Client: The target is a DUF7661 domain-containing protein from Pseudomonas: MMIYDVFGKLLGVRKAGEHWQVFRVDTGEGKHSRMHEVVIPDFVTEGEIAAWLDDIYHESARGPHREVKRLQ

The starting antibody Fv, numbered sequentially along each chain, is: VH: EVQLVESGGGLVKPGGSLRLSCAASGFTFSKHWMHWVRQTPEKRLEWVATIYSHAGGTMFPDSVKGRFTISRDNAKNSLYLQMNSLRAEDTAVYYCARDARGPNGIYTRAMDVWGQGTTVTVSS VL: DIVMTQTPLSLSVTPGQPASISCKSSQRLSVSNGRYYLNWYLQKPGQSPQLLIYYASNRASGVPDRFSGSGSGTDFTLKISRVEAEDVGVYYCMQGQGYSLTFGGGTKVEIK

In silico complex, binder last:
Amino acid sequence: MMIYDVFGKLLGVRKAGEHWQVFRVDTGEGKHSRMHEVVIPDFVTEGEIAAWLDDIYHESARGPHREVKRLQ
Amino acid sequence: EVQLVESGGGLVKPGGSLRLSCAASGFTFSKHWMHWVRQTPEKRLEWVATIYSHAGGTMFPDSVKGRFTISRDNAKNSLYLQMNSLRAEDTAVYYCARDARGPNGIYTRAMDVWGQGTTVTVSS
Amino acid sequence: DIVMTQTPLSLSVTPGQPASISCKSSQRLSVSNGRYYLNWYLQKPGQSPQLLIYYASNRASGVPDRFSGSGSGTDFTLKISRVEAEDVGVYYCMQGQGYSLTFGGGTKVEIK
């Protein structure tokens, strides 16, 4: 599962079949829960996910959290 | 009142260039993906371009990729379409359109507001 | 690209009677959350297109409840329970599942 720092929050993304699944990741424990409300279109490539998340969440940019970064 | 107003259409020769503008008002422009859609003389609707709300992502069909560029200025509530290497088949009425925001979702690919359109004619 | 095929090409309807328009996609439409990115638009004479239905069955704001959308997979339908004079125009379906947004060829609705 890929992990993104989305303006200080950790989101997980994995491919299930032809669809993306998005998870909220608990800091420090590695627990995650499905975020059904976040729908990454199937045509978004793995390399484009960080930019897509940045656009969707850009209102949450603050202080040292100025961009979406892939952590793993 | 939500409005989109296109401008910049005209007559241009094949191989020429033209820049379209769309002025938005009555909503928070920076929160919406925006589209250009054209209507051919045969009344077919064709998607031309999409731009993301903030991060600069853009999408184009193969028919215009490499010839057209979409851009926006969120401070001016303005959307632009730069059209280069124009061809006769680019003749159409060009609409700008707002992507609707869904409940809890930010991506709908539904165009809930359209401008009045601006006419581009590409002819010798 | 996903090709959208509308039938019929035109309808002539007596006021107050129902109308039905079919839209078929060249491949299945599906999304991870169970929603179909299938929209319906109406272009009235001399006007720009306006959104009627999104997610195959959700009416856009201000759209009368005589309009309804349904369907799944490759087969989608727009129904007008009782056609009124203001419903005249060209109806277009559009799919948003693929990278490219693609429209059907249109169905012209007239009052006879």

Consultant: All structures and effects discussed here come from computation rather than experiment.

Client: Light Y99, in CDR-L3, rests against target F43. Would Y99R hurt how this binder sticks to the target?

Consultant: No, it's predicted to help, actually, and this variant becomes the parent. Arginine still lies against F43, while adding a hydrogen bond to its backbone and a salt bridge with target E48. Those polar links probably explain the gain.

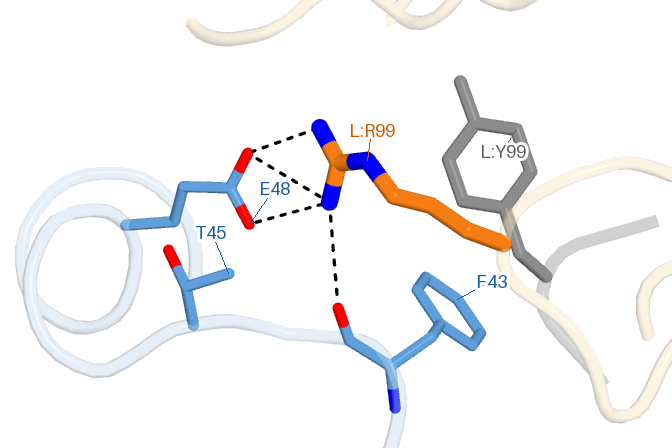
Light Y99R, with the old side chain gray, the new one orange, and target F43, T45 and E48 blue. Throughout, dashed lines are the polar contacts of just the one model drawn; the text counts only contacts that most of the models share.

Client: Heavy N104, in CDR-H3, only grazes target E37. Rate N104L as positive, negative, or null for affinity.

Consultant: Null is the prediction, so the parent stays. Leucine also just brushes E37, which suggests that neither side chain contributes much.

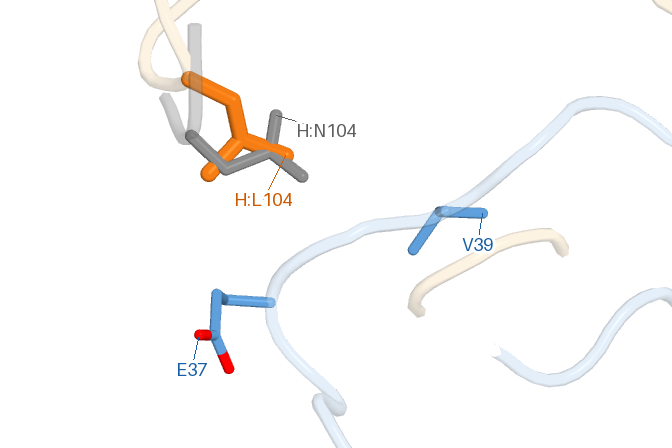
Heavy N104L with target E37 and V39.

Client: Heavy I106, in CDR-H3, skims target E37, V39 and W52, while light R99 holds target F43 and E48. Describe the change in predicted affinity from heavy I106R with light R99F.

Consultant: It falls sharply, and no reliable pose emerges. Phenylalanine cannot form the salt bridge, and arginine may sit poorly beside hydrophobic residues, but either replacement could be responsible.

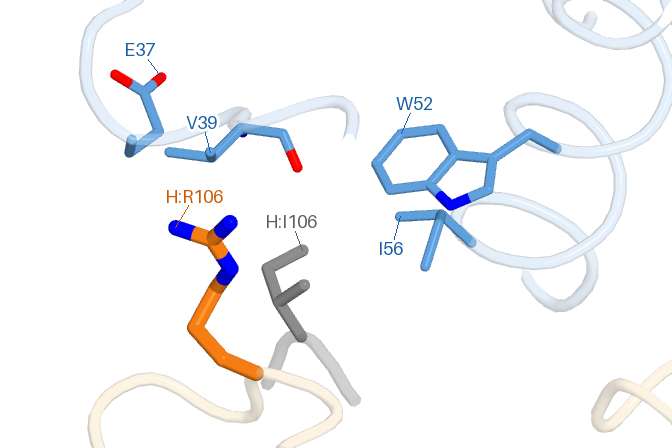
Heavy I106R, overlaid on the parent's pose, with target E37, V39, W52 and I56.

Client: Heavy W33, in CDR-H1, touches target W52 and hydrogen-bonds to target D55. Heavy Y52, in CDR-H2, leans on both. Would heavy W33N with Y52R hurt binding?

Consultant: Yes, it's predicted to hurt badly, leaving the binder's placement uncertain. Losing both aromatic rings plausibly strips the packing from this target helix, though their effects can't be separated.

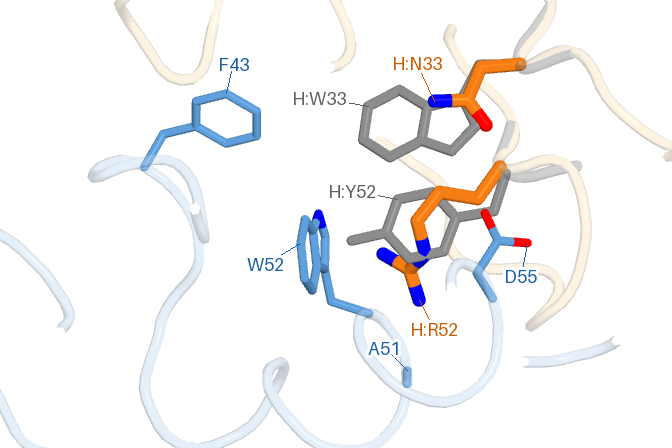
Heavy W33N and Y52R, overlaid on the parent's pose, with target F43, A51, W52 and D55.

Client: How would you rate light R99M alone, replacing the arginine that contacts target F43 and E48?

Consultant: Strongly negative for predicted affinity, with no dependable pose. Methionine is long but cannot reproduce arginine's polar bonds. That is probably only part of the reason, since the starting tyrosine supports a pose without them, perhaps through ring packing.

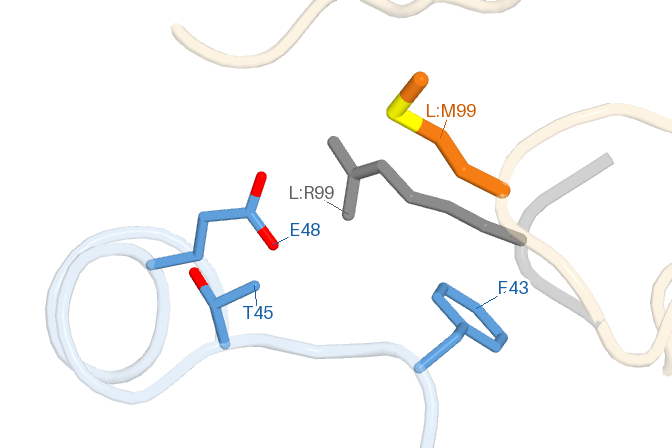
Light R99M with target F43, T45 and E48.

Client: Heavy Y52 lies against target W52 and D55, and heavy G56 hardly reaches target A51. What happens with heavy Y52W plus G56K?

Consultant: Predicted affinity rises, and both replacements join the parent. Tryptophan covers target A51, W52 and D55. Lysine runs along target A51, D54 and D55, with a salt bridge to D54 and a backbone hydrogen bond to D55. Heavy W33 and S53 each lose a hydrogen bond to D55, but broader packing and the charge pair together seem to outweigh that.

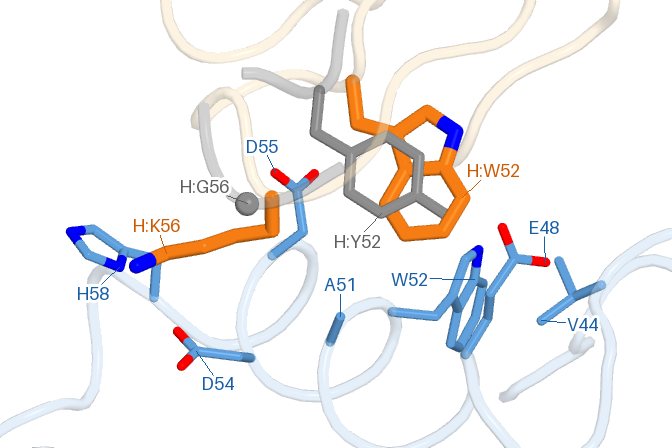
Heavy Y52W and G56K with target A51, W52, D54 and D55.

Client: Heavy K56 now pairs with target D54, and light N33, in CDR-L1, touches target V39. Would heavy K56D with light N33Y hurt?

Consultant: Yes, binding is expected to suffer greatly, and there is no trustworthy pose. Aspartate would probably be repelled by target D54 and D55, although the bulkier tyrosine may contribute.

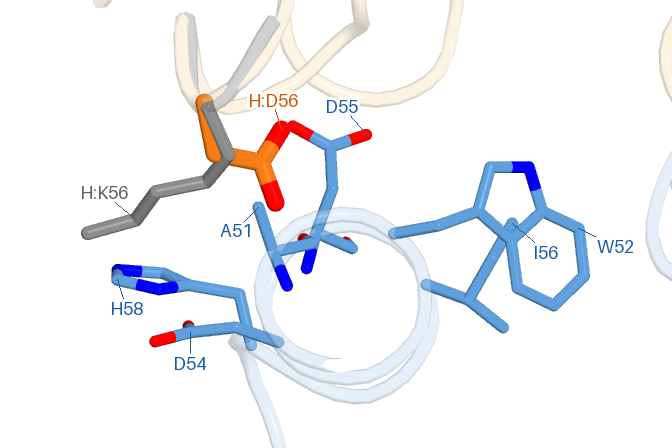
Heavy K56D, overlaid on the parent's pose, with target A51, D54, D55 and H58.

Client: Heavy M59 sits against target F43, and heavy Y107 against target P41. Rate heavy M59K with Y107V.

Consultant: Negative for predicted affinity. Lysine gains a salt bridge with target E48 but leaves F43, valine finds no stable contact, and light R99 loses its hydrogen bond to the F43 backbone. The new charge pair apparently doesn't repay those losses.

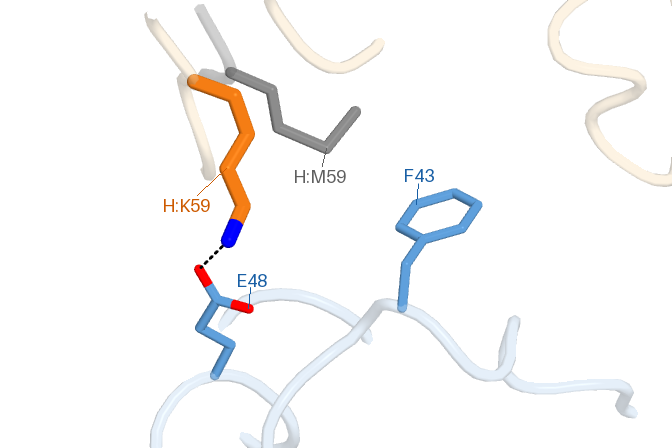
Heavy M59K with target F43 and E48.

Client: Heavy H54 contacts target D55 and H58, with a backbone hydrogen bond to D55, while light S32 has no lasting partner. Describe the effect of heavy H54N with light S32R.

Consultant: Predicted affinity falls steeply. Asparagine adds hydrogen bonds to target A51 and D54, and arginine pairs with target D42, so the new contacts don't explain the drop. Heavy A55 and K56 do lose their backbone bonds to D55, which may signal a poorer fit for CDR-H2.

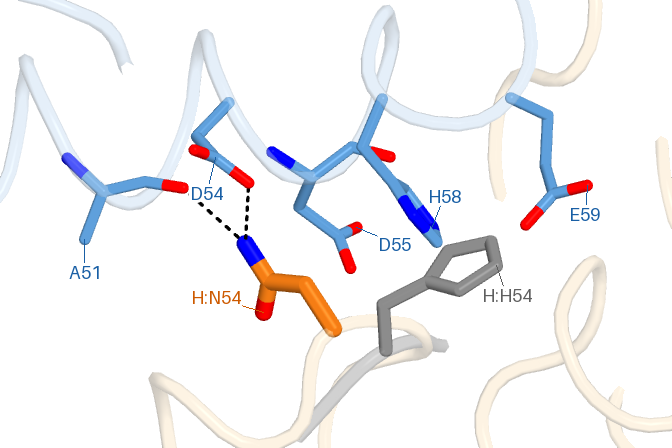
Heavy H54N with target A51, D54, D55 and H58.

Client: In this parent, heavy W33 rests on target F43, and heavy K56 spans target A51, D54 and D55. Would heavy W33R with K56L weaken binding?

Consultant: Yes, it's predicted to weaken severely, with no convincing pose. The variant gives up both an aromatic ring and a salt bridge, and either loss could matter.

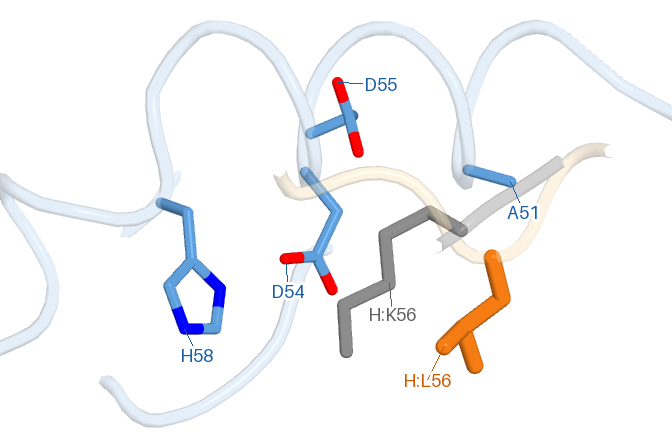
Heavy K56L, overlaid on the parent's pose, with target A51, D54, D55 and H58.

Client: Rate heavy K56A alone, shortening the side chain that pairs with target D54.

Consultant: Negative, going by the prediction. Alanine keeps only the contact with target A51, and heavy A55 loses its backbone bond to target D55. This single replacement shows that the lysine itself contributes, probably through its charge and reach.

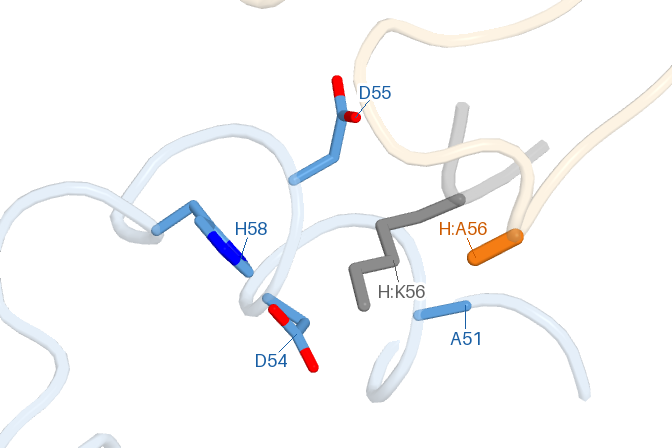
Heavy K56A with target A51, D54, D55 and H58.

Client: Heavy R109 presses on target F43, which light G96 only brushes. How does predicted affinity change with heavy R109Y plus light G96K?

Consultant: It drops a long way. Both new side chains lie against F43, so the contacts offer no clear explanation. Crowding, or the loss of glycine's backbone freedom, is possible.

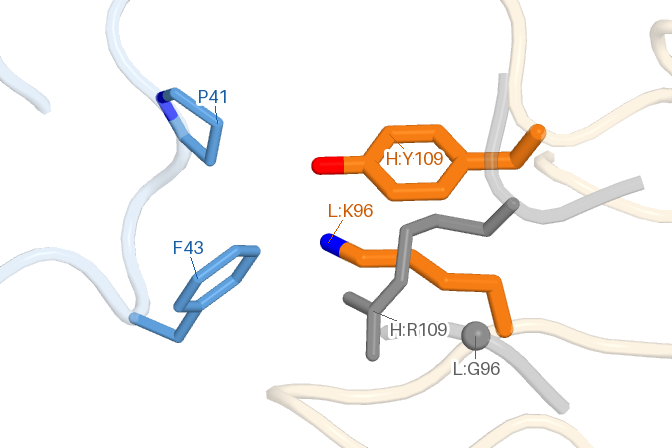
Heavy R109Y and light G96K with target P41 and F43.

Client: Heavy W33 meets target F43, and light N33 meets target V39. Would heavy W33A with light N33Y hurt?

Consultant: Yes, predicted binding is far weaker. The pose shifts, alanine has no consistent contact, tyrosine lands on target Y57, and light R99 stops packing against F43. Every variant replacing heavy W33 fares badly, suggesting that its ring matters, but each carries another replacement too.

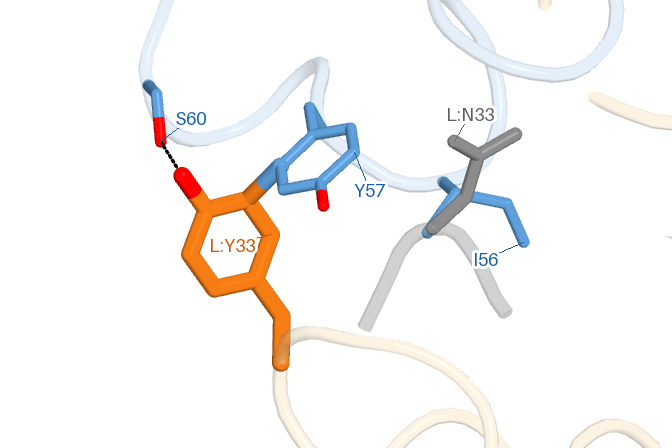
Light N33Y, with the parent overlaid on the variant's pose, beside target I56, Y57 and S60.

Client: Heavy S53 makes a backbone hydrogen bond to target D55, and light S32 has no regular contact. Rate heavy S53R with light S32G.

Consultant: Null for predicted affinity, so the parent is unchanged. Arginine keeps that bond and adds a salt bridge and another hydrogen bond to D55, while glycine stays unengaged. Heavy A55 and K56 lose their backbone bonds to D55, so gains and losses may cancel.

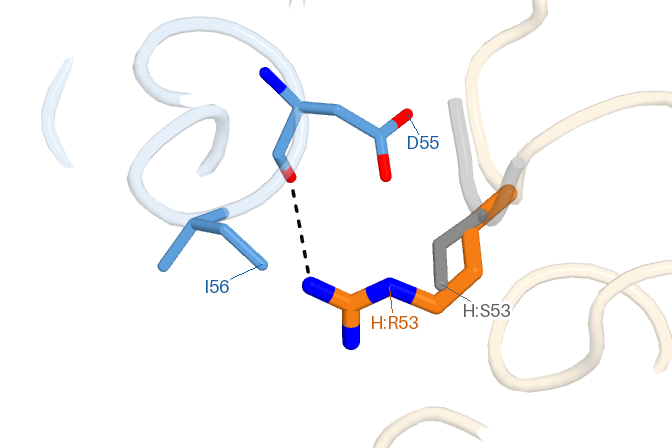
Heavy S53R with target D55 and I56.

Client: Light Q97 skims target D42 and F43, and light R99 bonds with target F43 and E48. Describe the result of light Q97W with R99N.

Consultant: Predicted affinity falls heavily. Tryptophan gains no real contact, and asparagine scarcely reaches F43. Losing arginine's bonds is the likelier cause, given light R99M, though this pair doesn't isolate it.

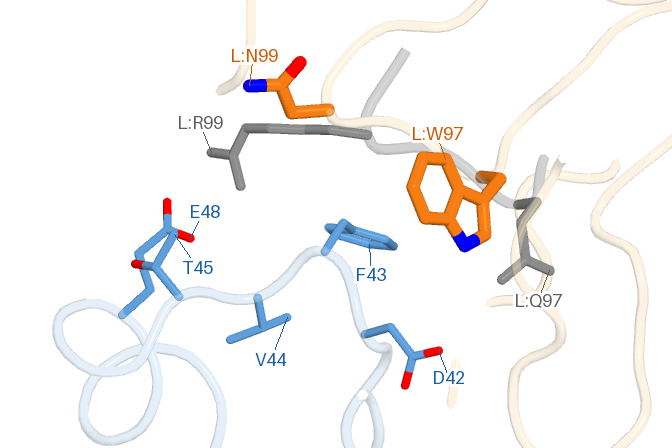
Light Q97W and R99N with target D42, F43 and E48.

Client: Heavy W52 covers target A51, W52 and D55. Would heavy W52Q hurt?

Consultant: Yes, it's predicted to hurt a great deal. Glutamine retains only D55, and heavy A55 and K56 lose their backbone bonds to that residue. A broad ring probably both covers the helix and positions the neighboring loop residues.

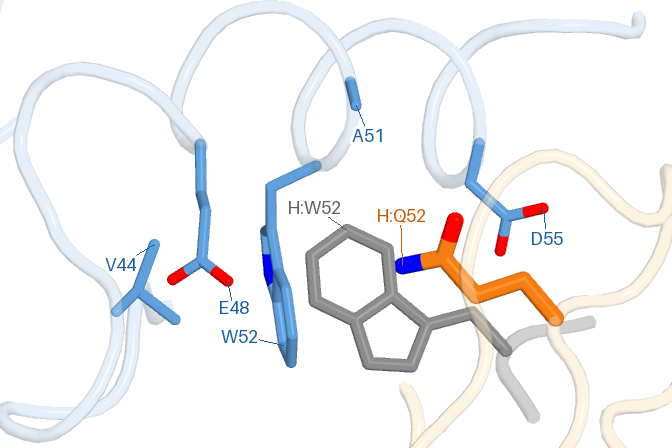
Heavy W52Q with target V44, A51, W52 and D55.

Client: Heavy Y107 rests on target P41, and light G98 grazes target F43. Rate heavy Y107F with light G98K.

Consultant: Positive for predicted affinity, and both are carried forward. Phenylalanine contacts F43 as well as P41, while lysine still only grazes F43. Heavy W52 gains target V44, and light N33 leaves target V39. A ring without the hydroxyl may suit this hydrophobic patch, and lysine might complement the nearby acidic surface, but neither can be credited alone.

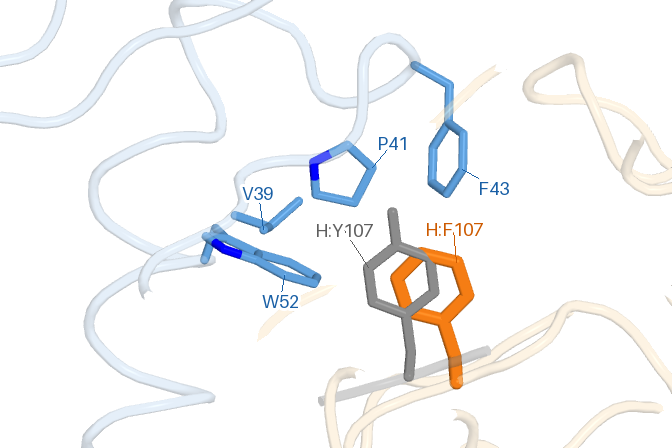
Heavy Y107F with target V39, P41, F43 and W52.

Client: Which variant ranks highest overall?

Consultant: The one combining heavy Y52W, G56K and Y107F with light G98K and Y99R. It has a confidently modelled interface and is predicted to bind far better than the start: VH: EVQLVESGGGLVKPGGSLRLSCAASGFTFSKHWMHWVRQTPEKRLEWVATIWSHAKGTMFPDSVKGRFTISRDNAKNSLYLQMNSLRAEDTAVYYCARDARGPNGIFTRAMDVWGQGTTVTVSS VL: DIVMTQTPLSLSVTPGQPASISCKSSQRLSVSNGRYYLNWYLQKPGQSPQLLIYYASNRASGVPDRFSGSGSGTDFTLKISRVEAEDVGVYYCMQGQKRSLTFGGGTKVEIK

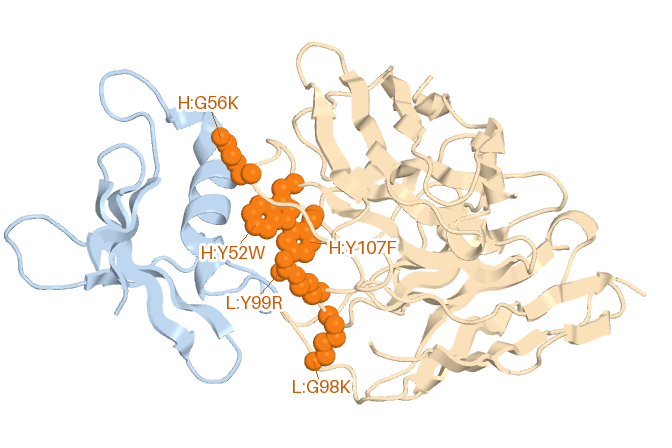
The final complex, with the target pale blue, the binder pale orange, and side chains that differ from the start as orange spheres.

Client: What does this target want from a binder?

Consultant: The predictions favor hydrophobic packing flanked by well-placed positive charges. At the target's loop, heavy F107 covers P41 and joins heavy W33, M59 and R109 around F43. Light 99 does best as arginine, which can lie against F43, bond to its backbone and reach target E48.

Along the target's helix, they favor a large aromatic at heavy 52 and lysine at heavy 56 beside target D54. Heavy H54, A55 and K56 make backbone hydrogen bonds to target D55, and heavy I106 supplies nonpolar contact with target W52 and I56.

They argue against glutamine in place of the ring at heavy 52, and against removing the positive charge at heavy 56 or light 99. Paired replacements also suggest caution about changing heavy W33 or H54, or crowding target F43. An extra salt bridge is not enough to raise predicted affinity when existing packing or backbone bonds are lost along the way.